# Fitting a helical minibinder to an acidic and hydrophobic surface

The site on this transposon-transfer assisting family protein from Eubacteriales mixes hydrophobic side chains with aspartates and glutamates, spread over helices and loops. Covering nonpolar surface is generally favorable, but taking water away from a carboxylate is costly unless another partner replaces it. A binder has to manage both at once.

Target sequence: MMFTVEEMNLIRAMDHTCRRMAIFDIKTSIPNIEDHELKELCEKALKKISAMTDADFAAIDFAVYEEVEENE

Starting minibinder, 73 residues: NNLSSGERMAELVTELRQILVKNYEKAIPEWKVALKVAQKSGAGNAEEVVAELKALIPHTERFLPELRAALAQ

Computed backbone of the complex, before any changes:
């Protein structure tokens, strides 16, 4: 399962120690999200995390990439 | 320019972290009460609830300071 850069940034901001904690953080946060873009991103991330196994999730490296590449 | 989208991403991450802090601050004391209730209960699922809460509470207590530190930056 491939996450976008935006989804990776959101997952890094939550408890991504294991798949179950990431799902819990997202599911409990969605009802309180006011920003529509954030809610949509969280819903998309939740779908992808829910569709994978615990082992698949544990293999993902959520290393921080804050640099945005400019294409010339 | 991607500079404004990076600032937008930081705003979204900040909102998410603020929500998580509030959720954890509310949930942790409630989970501790629920753990005590489950330990005294004879309900059929009591052992499962106890095991889940014993894992969840210390995990979220360790993560809460990390969330707070990220927001303070």
């Amino acid at each position: 399962m491939m996450f976008t850069v935006e989804e990776m940034n959101l997952i890094r901001a939550m408890d991504h120690t294991c798949r179950r904690m990431a799902i819990f953080d997202i599911k409990t946060s969605i009802p309180n999200i006011e920003d529509h873009e954030l809610k949509e991103l969280c819903e998309k991330a939740l779908k992808k995390i829910s569709a994978m196994t615990d082992a698949d999730f544990a293999a993902i490296d959520f290393a921080v990439y804050e640099e945005v590449e400019e294409n010339e | 320019n991607n500079l404004s989208s990076g600032e937008r991403m930081a705003e979204l991450v900040t909102e998410l972290r603020q929500i998580l802090v509030k959720n954890y601050e509310k949930a942790i004391p409630e989970w501790k009460v629920a753990l005590k209730v489950a330990q005294k209960s004879g309900a059929g699922n009591a052992e499962e609830v106890v095991a889940e809460l014993k894992a969840l509470i210390p995990h979220t207590e360790r993560f809460l300071p990390e969330l707070r530190a990220a927001l303070a930056q």

The binder's first helix makes most of the contacts, and its second lies against the target from M14 to M21. All complexes here are computed models, so the binding outcomes drawn from them are predictions rather than measurements. Each trial makes substitutions in the binder and is compared with the best design so far.

## Trial 1

T60->S improves predicted binding. This second-helix position only grazes target M21, whether it holds threonine or serine. The substitution removes a methyl group and keeps the hydroxyl, but the contacts do not explain the gain. S60 is carried forward.

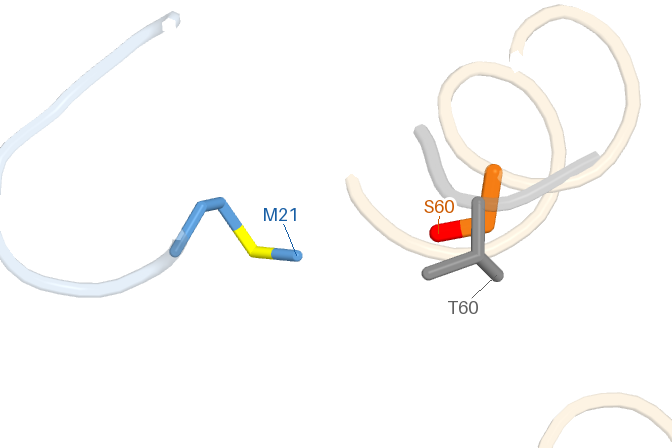
T60->S near target M21, with the old side chain in gray, the new one in orange and the target in blue. Throughout, dashed lines are the polar contacts of just the one model drawn; some don't hold up in repeat predictions, and the text doesn't count them.

## Trial 2

E15->K + E52->S leaves predicted binding about the same. In the first helix, K15 turns a like-charge approach to target D35 into a salt bridge, but gives up hydrogen bonds to the backbone of target E34 and D35. In the second, S52 loses the salt bridge to target R20. Gains and losses may cancel, and neither substitution is kept.

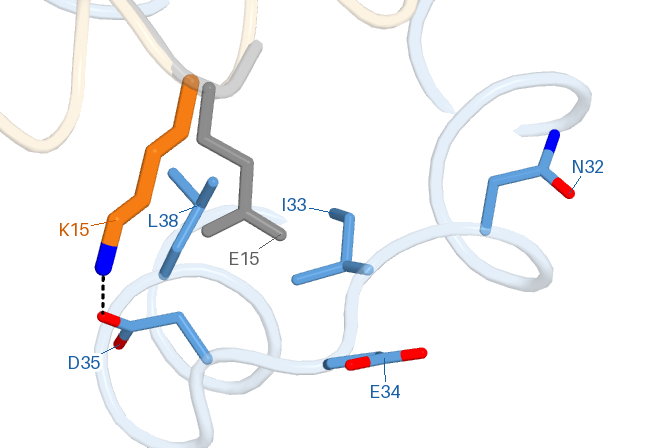
E15->K beside target E34, D35 and L38.

## Trial 3

With A27->Q + S60->T + F63->Q + P65->E, predicted binding is improved. Q27 reaches from the first helix to target F24, where alanine had no lasting contact. Q63 stays against target D15 but loses the phenylalanine's contact with target M14. Neither T60 nor E65 engages the target steadily, although replacing proline may stabilize the second helix. The credit cannot be divided here, and all four substitutions are carried forward.

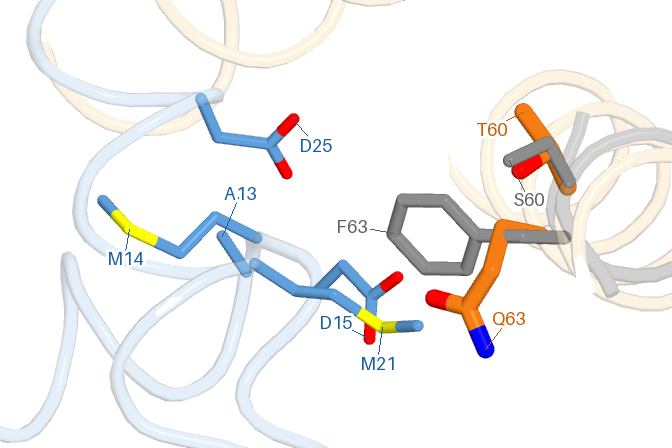
F63->Q and S60->T with target M14, D15 and M21.

## Trial 4

L20->P + L67->K greatly reduces predicted binding. P20 retains leucine's contact with target M14 but not with D25, and binder E15 loses its hydrogen bonds to the target backbone. Proline lacks an amide hydrogen and probably distorts the first helix. New hydrogen bonds from K67 to the backbone of target A13 and M14 do not rescue the variant.

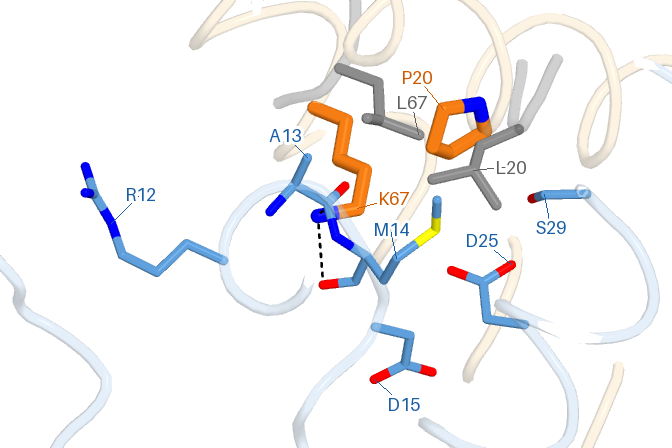
L20->P and L67->K around target A13, M14 and D25.

## Trial 5

After R8->K + L16->M, predicted binding is essentially unchanged. K8 preserves the salt bridges to target D35 and E37. M16 still rests on target L10 and L38 and extends to S29 and C42, while binder M9 loses target L10. Both first-helix substitutions conserve the side chain's character, which may be why they are tolerated. Neither is adopted.

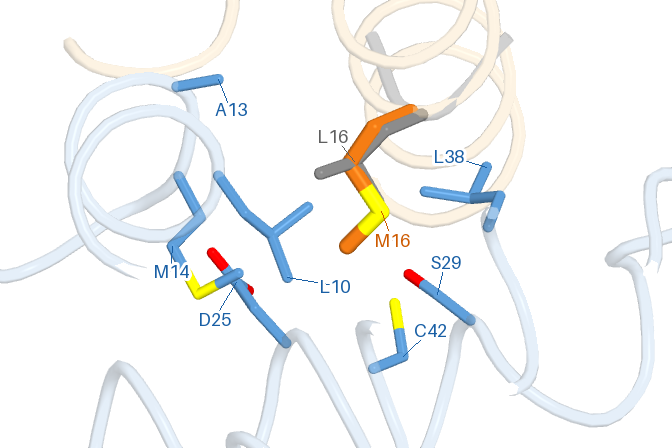
L16->M among target L10, S29, L38 and C42.

## Trial 6

L16->T + Y24->F reduces predicted binding sharply. The variant cannot be placed reliably on the target, so only the old contacts offer clues. L16 lies against target L10 and L38, which a short, polar threonine would probably cover poorly. Phenylalanine lacks the hydroxyl with which Y24 bonds to target D25. Either loss could be responsible.

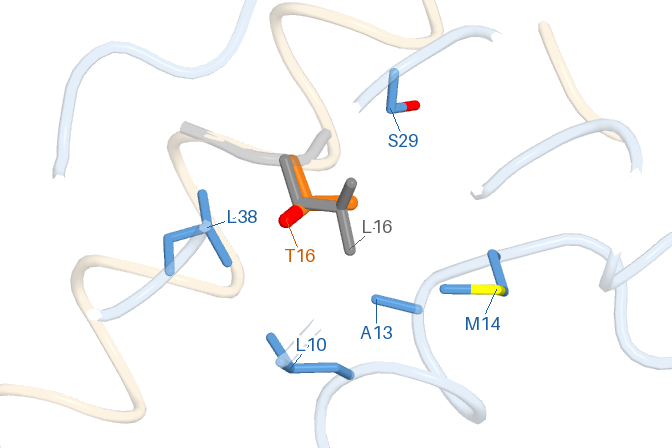
L16->T, laid onto the earlier design's pose, near target L10, M14 and L38.

## Trial 7

With L20->T + N23->H, predicted binding is reduced. Where leucine sits against target M14 and D25, the smaller T20 only brushes target D25 and S29. H23 leans on target F24 and T28 but lacks asparagine's hydrogen bonds to T28. Looser packing and lost polar pairing may both contribute, and the variant is set aside.

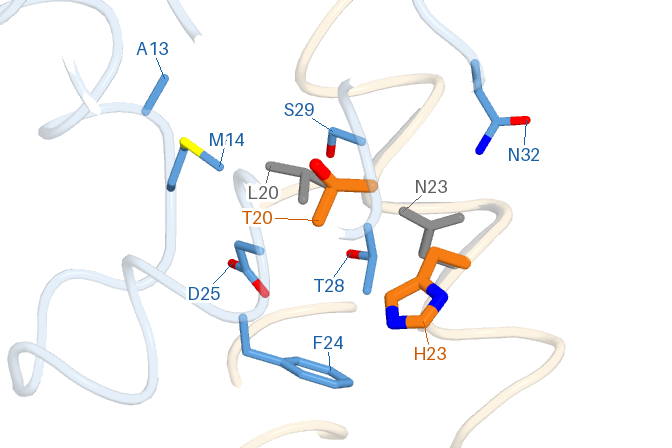
N23->H and L20->T with target M14, F24, D25 and T28.

## Trial 8

L12->Y + V13->H + E15->M + N23->L brings a large reduction in predicted binding. Y12 gains a hydrogen bond to target E37, and H13 bonds to the backbone of target N9. However, the nonpolar M15 and L23 surrender hydrogen bonds to target E34, D35 and T28, and binder R8 loses its salt bridge to target D35. The new bonds apparently do not make up for those lost along the first helix.

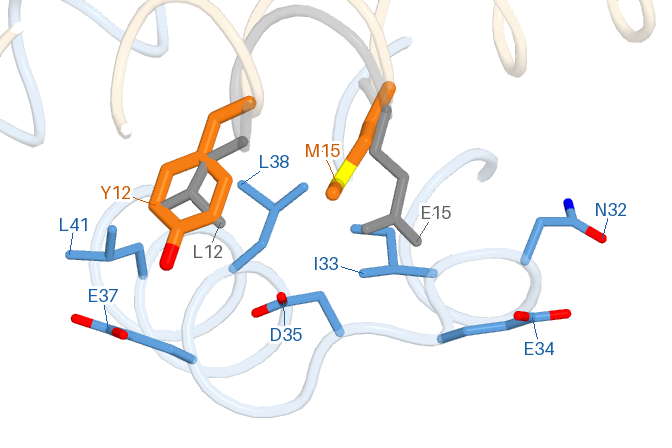
L12->Y and E15->M beside target D35, E37, L38 and L41.

## Trial 9

T60->S + Q63->F improves predicted binding. F63 covers target M14 as well as D15, and binder L16 now also meets target M14. An aromatic ring plausibly suits methionine better than an amide does. S60 has no stable contact, yet it helps on its own in trial 1, so the ring cannot take sole credit.

Both substitutions are kept. The new best design so far differs from that of trial 1 only by Q27 and E65, which implies that this pair is also beneficial.

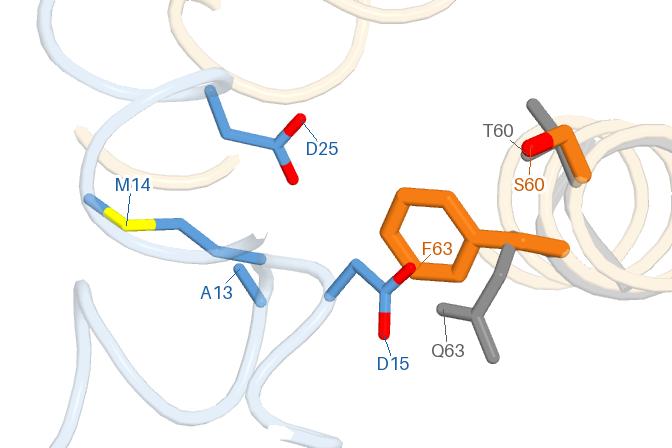
Q63->F and T60->S near target M14, D15 and D25.

## Trial 10

With R17->Q + I19->F + H59->M + F63->V, predicted binding falls steeply. No dependable model of the complex emerges, so the cause is uncertain. Methionine cannot reproduce the hydrogen bonds from H59 to target D15 and T17, and valine offers target M14 less surface than F63. A ring may also crowd the place of I19 among target S29, N32 and I33. R17 has only a glancing contact with target A13 to lose.

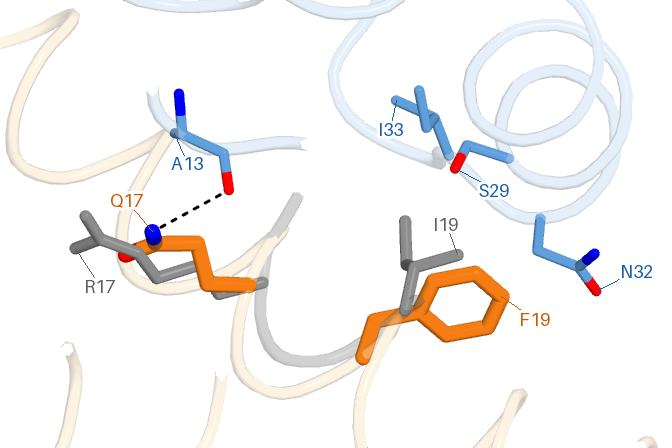
I19->F and R17->Q with target A13, S29, N32 and I33.

## Trial 11

I19->N + Y24->W + E52->Q + F63->Y strongly reduces predicted binding. N19 keeps target N32 but loses S29 and I33, and Q52 forfeits the salt bridge to target R20. W24 and Y63 both hydrogen-bond to target D25, yet binder L20, W31 and L56 lose their packing against target M14, F24 and M21, respectively. The larger side chains may gain their contacts at the expense of hydrophobic neighbors.

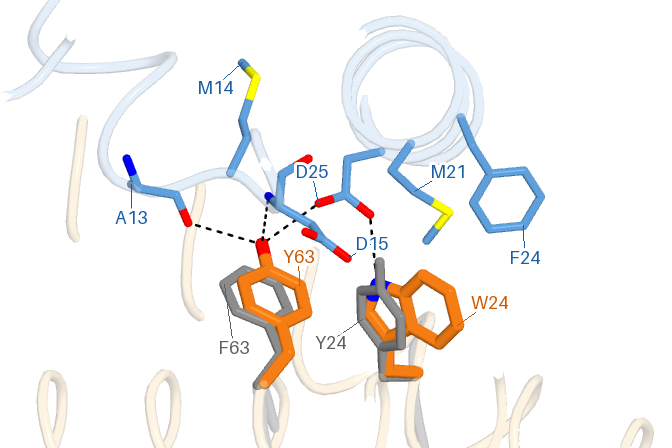
F63->Y and Y24->W around target M14, D15, M21, F24 and D25.

## Trial 12

After M9->V + L20->S, predicted binding is much reduced. V9 touches only target N9, whereas methionine also spans target E6 and L10. S20 hydrogen-bonds to target D25 but leaves M14, and binder Y24 shifts its hydrogen bond from target D25 to D15. Both shorter side chains give up nonpolar contact, a likely source of the loss.

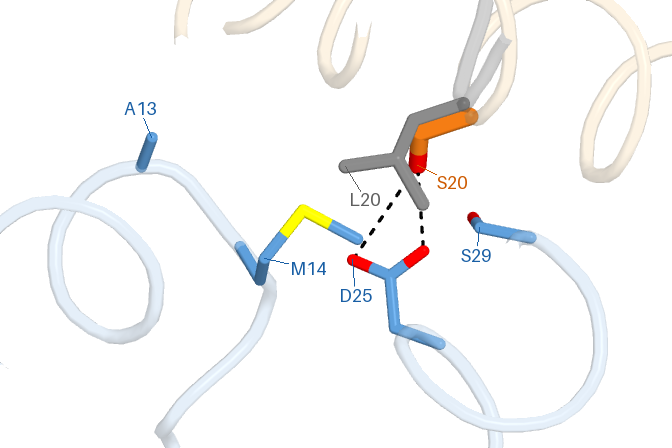
L20->S near target M14, D25 and S29.

## Trial 13

V33->A makes no appreciable difference to predicted binding. Neither side chain at this first-helix position has a lasting contact with the target, which fits the neutral result. V33 stays.

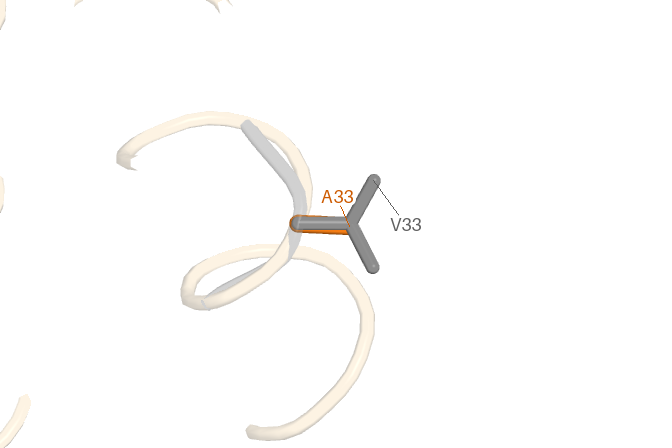
V33->A, with no target residue close enough to be drawn.

## Trial 14

With Q27->L, predicted binding holds about level. Leucine lies against target F24 just as glutamine does, suggesting that this contact needs some reach but not an amide. Q27 is retained.

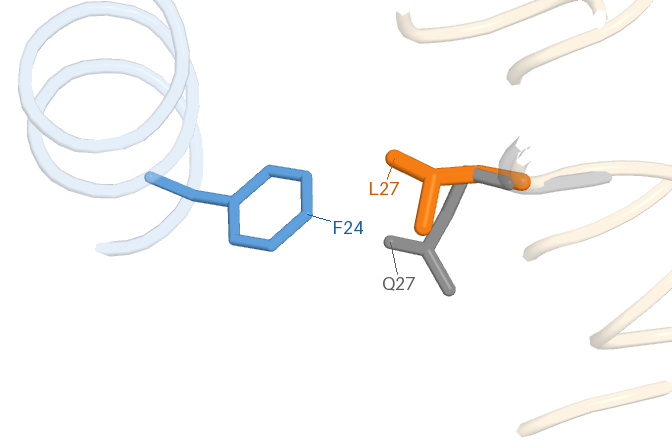
Q27->L beside target F24.

## Trial 15

L20->K greatly reduces predicted binding. Lysine still touches target M14 and even forms a salt bridge with target D25. Farther along the helix, however, E15 loses its hydrogen bonds to the target backbone and L16 parts from target L38. This single substitution shows that position 20 matters in itself. The salt bridge probably cannot repay the cost of partly burying a charge and disturbing the helix's fit.

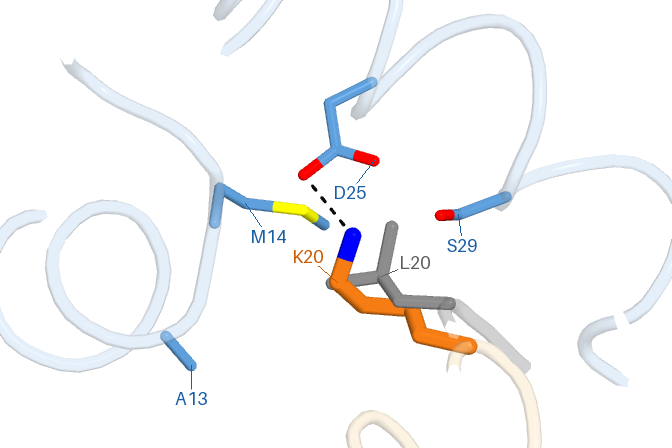
L20->K among target A13, M14, D25 and S29.

## Trial 16

E15->R + I19->R + L20->V + L56->F leaves predicted binding far lower. The modeled arrangement is too uncertain to assign new contacts. Arginines might seem suited to the target's acidic E34 and D35, but they replace the backbone bonding of E15 and the compact fit of I19 against target I33. V20 and F56 also change the shapes offered to target M14 and M21. No single cause can be identified.

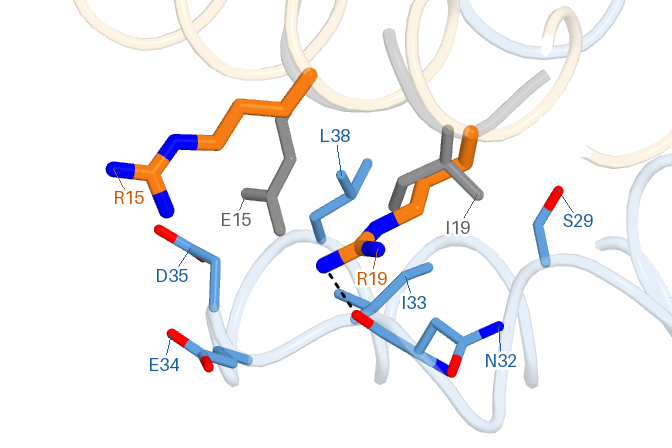
I19->R and E15->R near target N32, I33, E34 and D35.

## Trial 17

With M9->F + L12->N + L20->N + E52->Y, predicted binding is greatly reduced. N20 exchanges packing on target M14 and D25 for hydrogen bonds to target A13 and S29. N12 keeps target L38 but loses D35 and E37, while binder R8 and E15 lose their bonds to target D35. F9 shifts from target L10 toward V5, and Y52 trades the salt bridge with target R20 for a hydrogen bond and packing. Again, added hydrogen bonds seem a poor exchange for leucine packing and charge pairing.

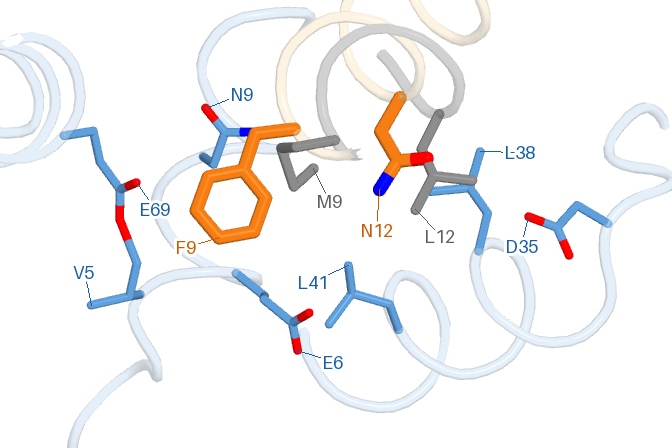
M9->F and L12->N with target V5, E6, N9, D35 and L38.

## What the target wants from a binder

The best design overall comes from trial 9: NNLSSGERMAELVTELRQILVKNYEKQIPEWKVALKVAQKSGAGNAEEVVAELKALIPHSERFLEELRAALAQ

It differs from the start by A27->Q + T60->S + P65->E. Its predicted binding is far better, and its interface is modeled with confidence.

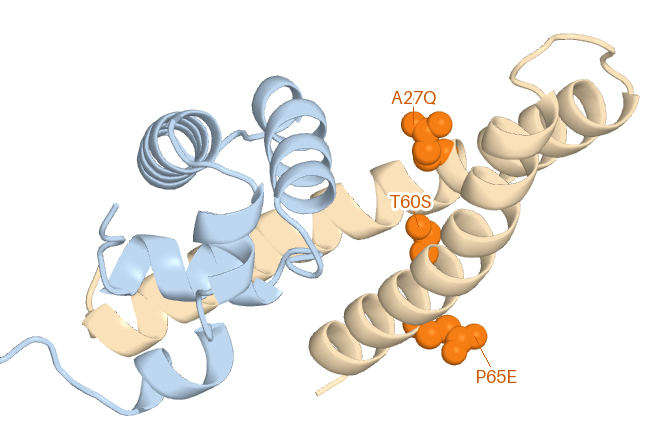
The final complex, with the target in pale blue, the binder in pale orange and the side chains that differ from the start as orange spheres.

The predictions favor a hydrophobic stripe on the binder's first helix, with M9, L12, L16, I19 and L20 covering target L10, M14, I33 and L38. The case for leucine is strongest at position 20, where every variant replacing it fares worse, although only lysine is tested alone. Binder W31, L56 and F63 extend the packing to target F24, M21 and M14. Glutamine or leucine serves at position 27, and serine is preferred to threonine at 60.

Around this core, the favored design pairs binder R8 with target D35 and E37, and binder E52 with target R20. Its hydrogen bonds run from E15 to the backbone of the target's acidic loop, from N23 to target T28, from Y24 to target D25, and from H59 to target D15 and T17. Their individual worth is uncertain because they change only alongside other residues.

The predictions argue against proline in the contacting helices, small polar or charged residues in the hydrophobic stripe, and new hydrogen bonds or salt bridges gained at the price of existing packing.